# Minibinder mutations against cytochrome c

The target was cytochrome c from Gammaproteobacteria.

Target sequence: MKKFTLFVFTLLLSQGVFADAAGEIKYRQGVMEVAGGHMNSLVAILRGRVHINDVKFHAKGIANLATLVPEVFPKGSGDGKTDALPSVWEKPEAFKTAMDRFTDAAANIAGAAESGDMSKIGPAMTALGDSCKGCHEDFRAEHD

Starting minibinder: MKSLDEQYAELVEQFAEKRGIDLENPDIDDNFAAMMLEIQIERFADAETDEEKRLFVESLRGMTDQ

Modelled complex:
């Protein structure tokens, strides 16, 4: 009875550790896919001149994700099948700087969309794209 | 004073030079800045009024000054 209980407890702890890391990685990937979806939608709206009234929705969507993105890199979430480089956790000041650039650009595009001044959307989109590239160059493995 | 078309053409060249974009062979599939520039060029070409053209001049200037 005691040996069986200890064995089961040990197995549950081991499964909990693996599930936590894999779960964190899967959630982070989902968050990044949603951000990419907003970016792709904004490009399609601007290029095609379709659904112009939806620019605000997608810009606000990116700003909402910006409140989550800094929190999806907990320590230990680099252990497994992930494109996140070790530099995320080894260079925390550089990572924070890249993250702040993203969160600032996300707030800026939301403000630009809310203003109704369409001349601000192009600059805001470009700055947001620069922030994504800047973070990915140092903190994401290039596979393609 | 320079026309809106001339101002825009100069901004296109300034942005492309600043961002390392080859205007004769832009790599828009792999370069977000190049894609944004192409969108600006397409939108300006479709502009029908000076007010619309001025909007895109302001937009591209904002992109270039960043």
């Amino acid at each position: 009875m005691k040996k069986f209980t200890l064995f089961v407890f040990t197995l549950l702890l081991s499964q909990g550790v693996f599930a936590d890391a894999a779960g964190e990685i899967k959630y982070r990937q989902g968050v990044m896919e949603v951000a990419g979806g907003h970016m792709n939608s904004l490009v399609a709206i601007l290029r095609g001149r379709v659904h112009i009234n939806d620019v605000k929705f997608h810009a606000k969507g990116i700003a909402n994700l910006a409140t989550l993105v800094p929190e999806v890199f907990p320590k230990g979430s680099g252990d497994g099948k992930t494109d996140a480089l070790p530099s995320v956790w080894e260079k925390p000041e550089a990572f924070k700087t890249a993250m702040d650039r993203f969160t600032d650009a996300a707030a800026n595009i939301a403000g630009a969309a809310e203003s109704g001044d369409m001349s601000k959307i192009g600059p805001a989109m470009t700055a947001l794209g620069d922030s994504c590239k800047g973070c990915h160059e140092d903190f994401r493995a290039e596979h393609d | 004073m320079k026309s809106l078309d001339e101002q825009y053409a100069e901004l296109v060249e300034q942005f492309a030079e600043k961002r390392g974009i080859d205007l004769e062979n832009p790599d828009i599939d792999d370069n977000f800045a190049a894609m944004m520039l192409e969108i600006q060029i397409e939108r300006f070409a479709d502009a029908e009024t000076d007010e619309e053209k001025r909007l895109f001049v302001e937009s591209l200037r904002g992109m270039t000054d960043q």

All structures and outcomes here were computed, so each verdict is a prediction rather than a measurement.

## Phe32Met/Met36Arg/Glu42Tyr

All three mutations lay in the binder's second helix. Phe32 rested against target Met39, Val43, Met125, Thr126 and Gly129, Met36 against target Gly122 and Met125, and Glu42 formed a salt bridge with target Arg47. The calculation strongly disfavored this design and could not place it reliably. A charge on this largely nonpolar surface may have been costly, although no mutation was isolated.

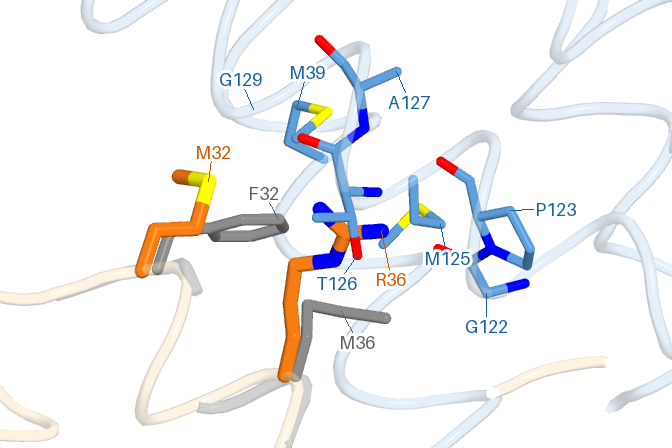
Phe32Met/Met36Arg overlaid on the earlier pose near target Met39, Gly122 and Met125, with old side chains gray, new ones orange and target residues blue. These views use one predicted model apiece and draw its polar contacts as dashes; the discussion ignores those that don't recur across predictions.

## Arg43Gly

Binder Arg43, also in helix 2, hydrogen-bonded to the target's Leu46 backbone and lay against the like-charged target Arg49. Glycine brought a predicted gain and became the reference. It only grazed Arg49, while binder Glu58 gained a hydrogen bond to target Ser119. Relief of repulsion or crowding probably outweighed the lost backbone bond.

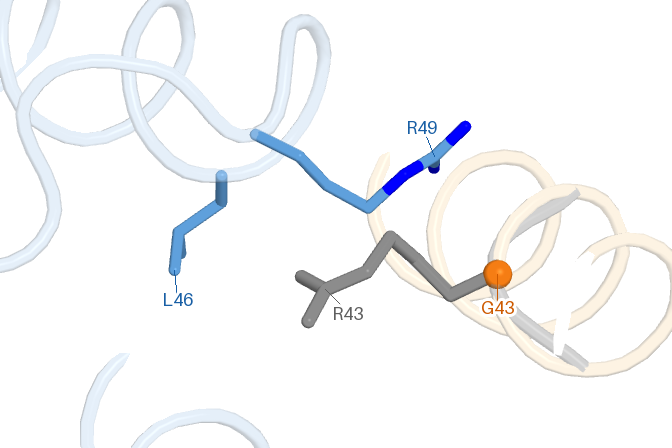
Arg43Gly beside target Leu46 and Arg49.

## Gln14Glu

Gln14, in binder helix 1, had no steady contact with the target. The calculation was indifferent, and the reference stayed. Glutamate made no lasting contact either, and the binder's Glu58 hydrogen bond disappeared without evident cost.

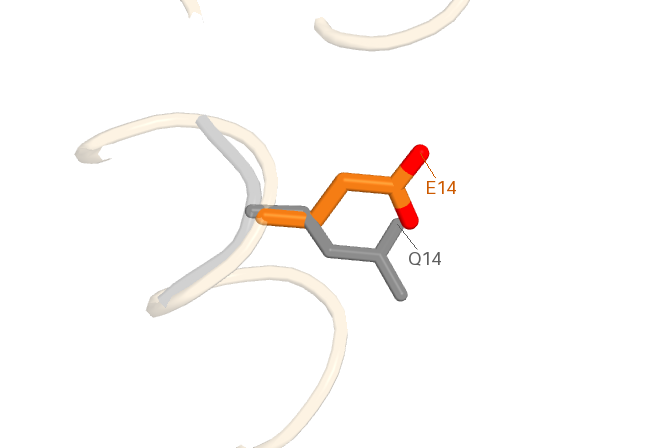
Gln14Glu, with no target residue close enough to draw.

## Met36Thr/Glu42Val/Glu58Ser

Binder Met36 covered target Gly122 and Met125, and Glu42 now only brushed target Arg47 and Arg49. Glu58, in helix 3, bonded to target Ser119 near the like-charged Asp117. A large predicted loss followed, with no dependable pose. Threonine may have been too short to replace methionine, and both it and valine suit helices poorly.

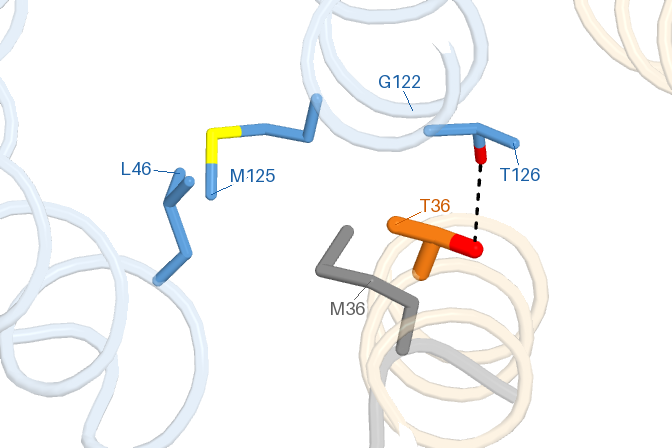
Met36Thr near target Leu46, Gly122, Met125 and Thr126.

## Glu38Asp

Binder Glu38 reached from helix 2 to form a salt bridge with target Arg47. Shortening it gave neither a predicted gain nor a loss, so glutamate stayed. Aspartate kept the bridge, presumably because the flexible arginine could meet either acid.

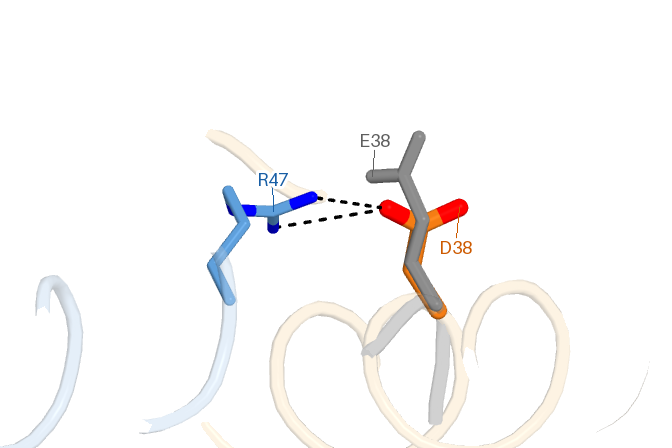
Glu38Asp beside target Arg47.

## Arg19Gln/Glu58Leu/Gly62Ser

Arg19, in binder helix 1, paired with target Asp130. In helix 3, Glu58 bonded to target Ser119 and Gly62 skimmed target Pro123. The combination was heavily disfavored by the calculation. Leu58 and Ser62 settled against their respective neighbors, but Gln19 scarcely reached Asp130. The new packing apparently could not replace the lost polar interactions.

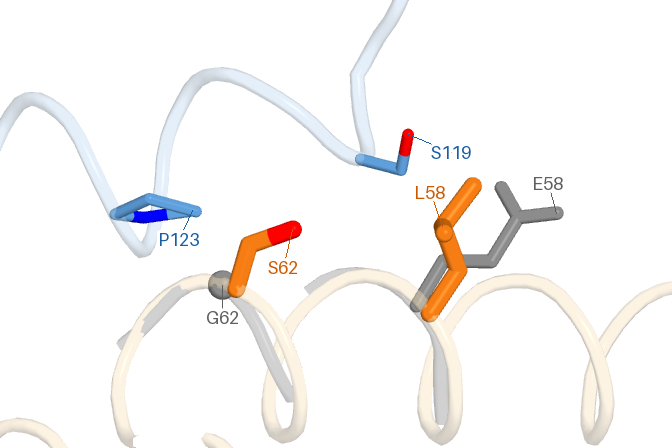
Glu58Leu/Gly62Ser beside target Ser119 and Pro123.

## Phe32Ile/Asp46Gln/Leu55Arg

Binder Phe32 contacted target Met39, Val43, Met125 and Gly129, and Asp46, in helix 2, paired with target Arg49. Leu55, in helix 3, lightly touched target Asp117 and Ser119. The predicted loss was large. Ile32 missed Val43, Gln46 offered Arg49 only a hydrogen bond, and binder Met36 left target Gly122. A new Arg55 salt bridge to Asp117 seemingly could not compensate.

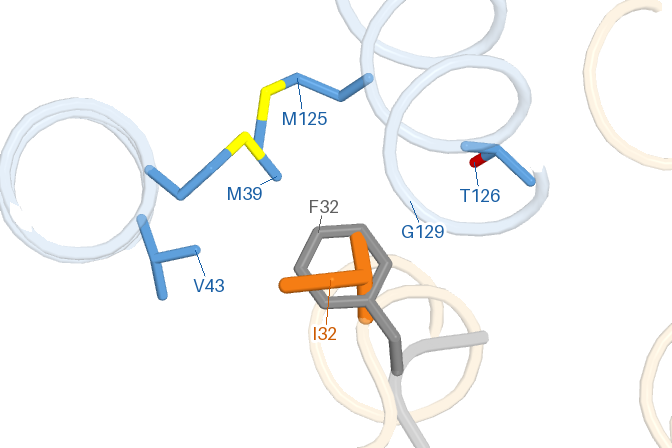
Phe32Ile among target Met39, Val43, Met125 and Gly129.

## Phe32Gln/Glu42His/Glu58Gln

These mutations replaced the binder's Phe32 ring on the target's nonpolar patch, Glu42 at the fringe of target Arg47 and Arg49, and Glu58 at target Ser119. The calculation disfavored the design. Gln32 traded the ring's packing for a hydrogen bond to the target's Met125 backbone, while His42 and Gln58 made only glancing contacts. Lost hydrophobic burial was a plausible cause.

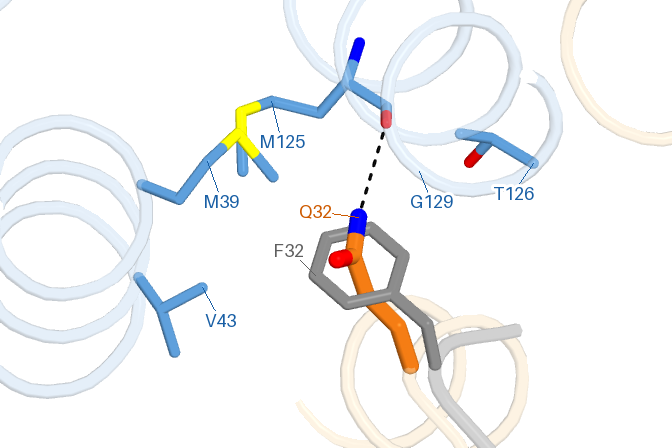
Phe32Gln near target Met39, Val43 and Met125.

## Lys2Met/Ile28Pro/Glu42Asn

Binder Lys2, near the N-terminus, made no steady target contact. Ile28, in the loop before helix 2, grazed target Arg47, and Glu42 grazed Arg47 and Arg49. This design was favored by the calculation and became the reference.

None of the new side chains made a substantial contact. However, binder Asp29 gained a salt bridge to Arg47 and Met35 settled against that arginine, while Phe32 left target Val43 and Glu58 lost its hydrogen bond. Proline may have stiffened the loop and positioned Asp29, but the credit could not be divided.

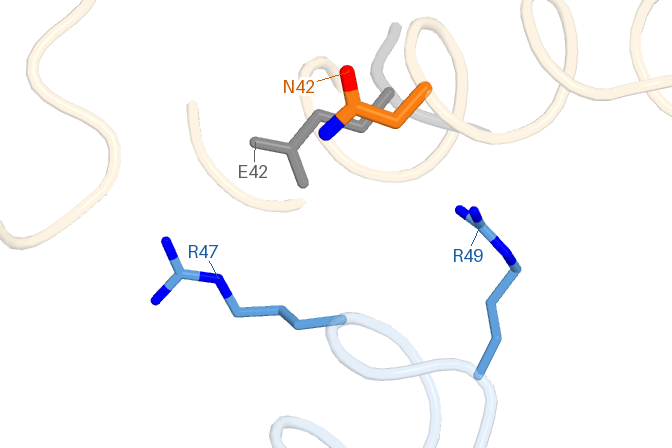
Glu42Asn near target Arg47 and Arg49.

## Gly43Met

Binder Gly43 made only faint contact with target Arg49. Methionine produced a predicted loss. It just brushed target Leu46 and Arg49, and binder Asp46 no longer nestled against Arg49. With both arginine and neutral methionine trailing glycine, bulk itself seemed unwelcome here.

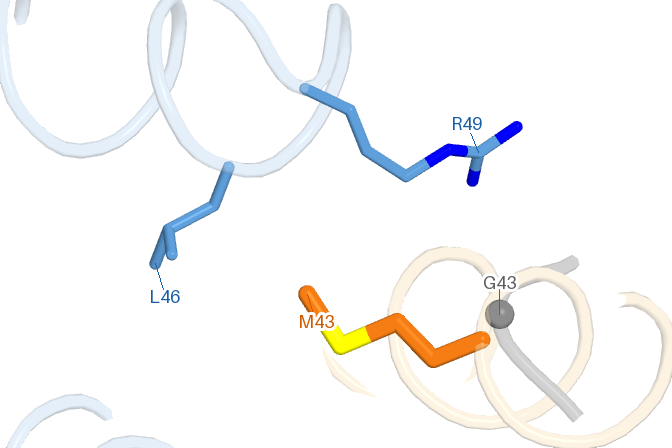
Gly43Met beside target Leu46 and Arg49.

## Met36Phe/Ile39Ala/Asp46Asn

Along binder helix 2, Met36 lay on target Gly122 and Met125, Ile39 lay on target Leu46 and Arg47, and Asp46 paired with target Arg49. The calculation came down heavily against the design, leaving its pose uncertain. A rigid ring at 36, a cavity at 39 or the missing charge at 46 could each have contributed.

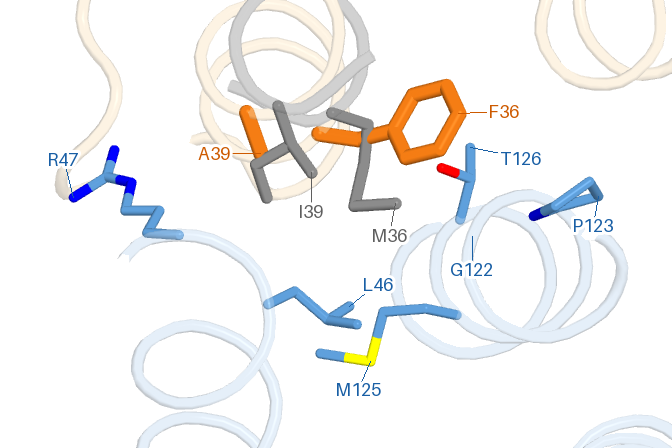
Met36Phe/Ile39Ala near target Leu46, Arg47, Gly122 and Met125.

## Ile39Val/Gln40Arg/Asp46Phe

Binder Ile39 leaned on target Leu46 and Arg47, neighboring Gln40 skimmed target Gly122, and Asp46 bridged to target Arg49. This was a large predicted loss, and no trustworthy complex emerged. Trimming Ile39 may have loosened the packing, and swapping an acid away while adding a base probably suited the target's arginines poorly.

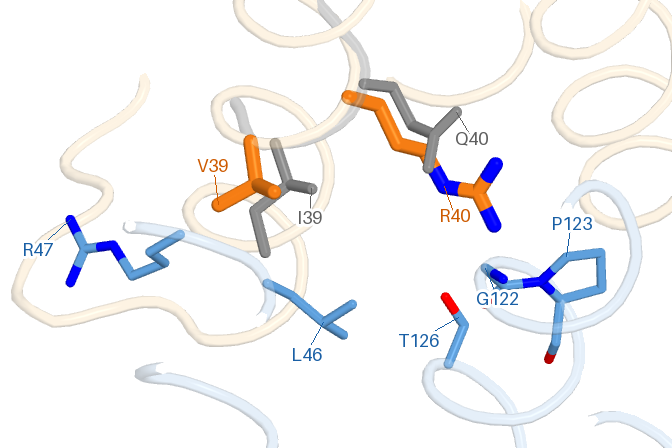
Ile39Val/Gln40Arg overlaid on the earlier pose near target Leu46, Arg47 and Gly122.

## Arg19Gln

This time the binder's Arg19, partner of target Asp130, was mutated alone. The calculation disfavored the change. Glutamine made only marginal contact with target Thr126 and Asp130, suggesting that the salt bridge mattered and that its removal contributed to the earlier triple mutant's loss.

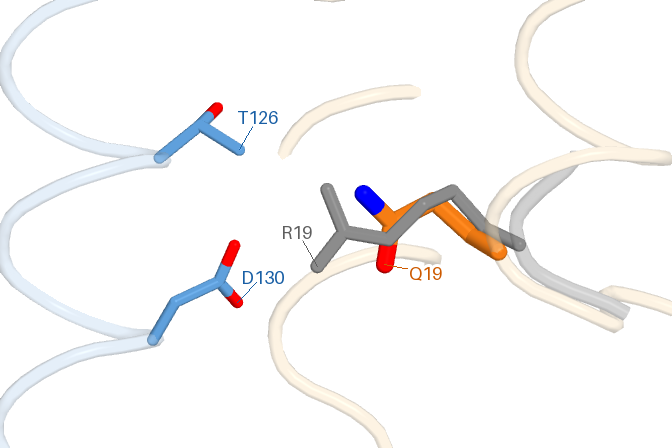
Arg19Gln near target Thr126 and Asp130.

## Tyr8Phe

Tyr8, in binder helix 1, made no persistent target contact. Removing its hydroxyl yielded a predicted gain and a new reference. Phe8 also stayed clear of the target, although binder Leu55 came to rest on target Ser119. The contacts did not readily explain the gain; better packing within the binder was one possibility.

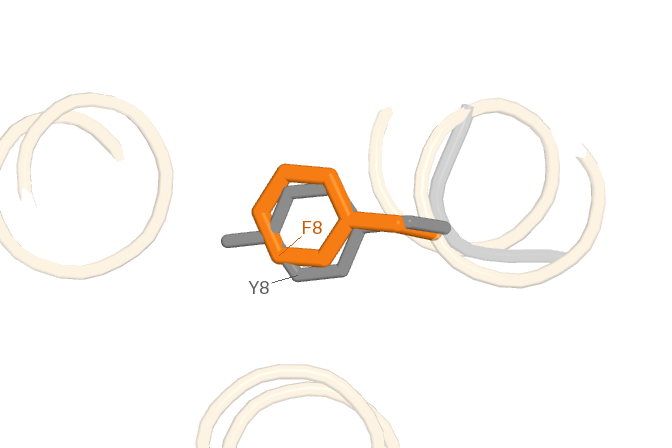
Tyr8Phe, with no target residue near enough to show.

## Met35Asp

Met35, in binder helix 2, lay against target Val43 and Arg47. Aspartate was disfavored by the calculation. It formed a salt bridge with Arg47, but binder Asp29 lost its own. The design thus appeared to exchange one bridge for another while giving up methionine's nonpolar packing.

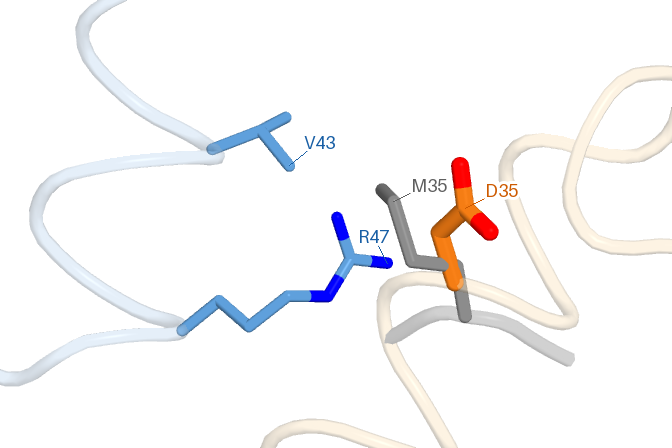
Met35Asp beside target Val43 and Arg47.

## Ser59Tyr

Ser59, in binder helix 3, sat against target Ser119. Tyrosine caused a large predicted loss, and the binder could no longer be placed with confidence. The ring was probably too big for this close approach between helices.

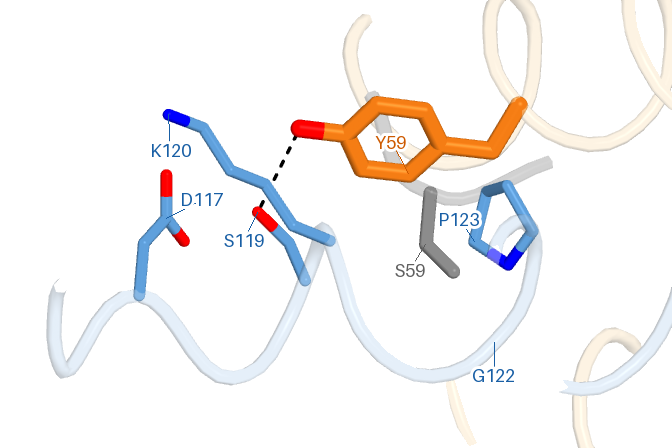
Ser59Tyr near target Asp117, Ser119, Lys120, Gly122 and Pro123.

## Glu58Asp

Binder Glu58 by now only grazed target Ser119. The predicted outcome was essentially unchanged, and the reference stood. Aspartate made the same light contact, consistent with a peripheral position.

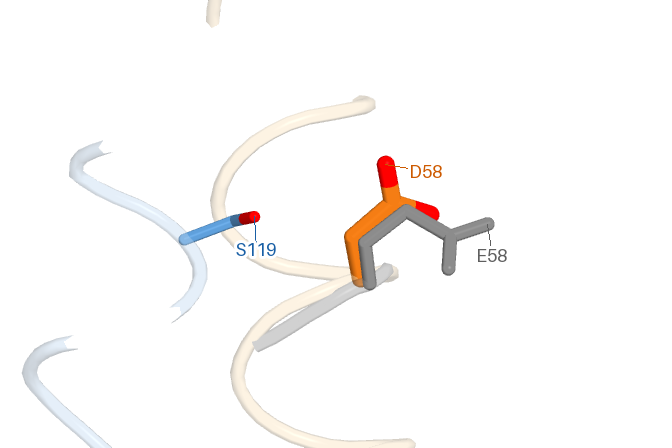
Glu58Asp beside target Ser119.

## Met35Asp/Ile39Tyr/Asp46Glu

Binder Met35 contacted target Val43 and Arg47, Ile39 contacted target Leu46 and Arg47, and Asp46 paired with target Arg49. The calculation strongly disfavored this combination. Glu46 kept its bridge and Asp35 again displaced Asp29 at Arg47. Tyr39 retained Leu46 but lost Arg47, and binder Met36 left target Gly122. Since Met35Asp alone had cost less, the bulky tyrosine plausibly added to the damage.

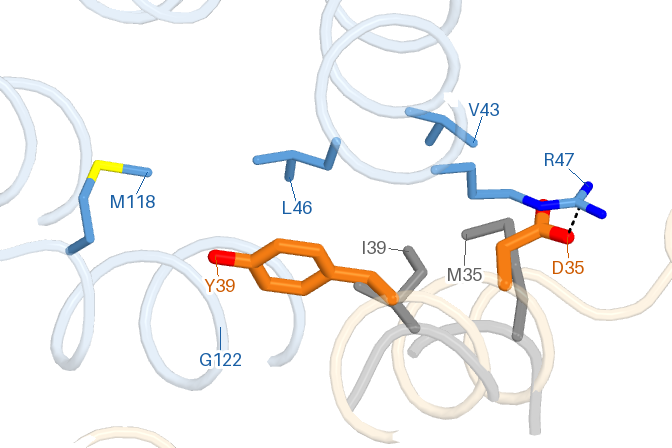
Met35Asp/Ile39Tyr near target Val43, Leu46 and Arg47.

## The final design

The best design carried Lys2Met/Tyr8Phe/Ile28Pro/Glu42Asn/Arg43Gly, a large predicted gain over the start, with a confidently modelled interface.

Final sequence: MMSLDEQFAELVEQFAEKRGIDLENPDPDDNFAAMMLEIQINGFADAETDEEKRLFVESLRGMTDQ

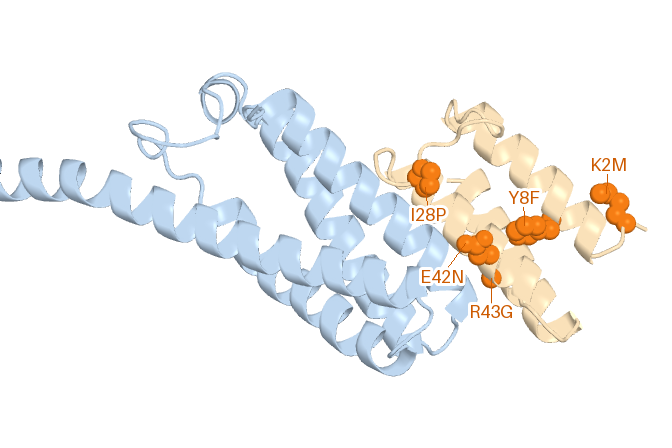
The final complex, with the target pale blue, the binder pale orange and mutated side chains as orange spheres.

## What this target wants

The predictions favored a hydrophobic face on binder helix 2: Phe32 over target Met39, Met125 and Gly129, Met35 at Val43 and Arg47, Met36 at Gly122, Met125 and Thr126, and Ile39 at Leu46 and Arg47. Only position 35 was tested alone, so the case for the others rested on combined mutations.

Around that face, they favored complementary charges: binder Arg19 for target Asp130, Asp29 and either acid at 38 for target Arg47, and probably an acid at 46 for target Arg49. In the model, binder Leu55 and Ser59 met target Ser119, while Met63 and Gln66 covered target Pro123.

Small residues were preferred at binder positions 43 and 59, and phenylalanine over tyrosine at 8, away from the interface. The predictions argued against bulk at 43 or 59, neutralizing Arg19, and trading nonpolar packing for polar contacts, even a new salt bridge.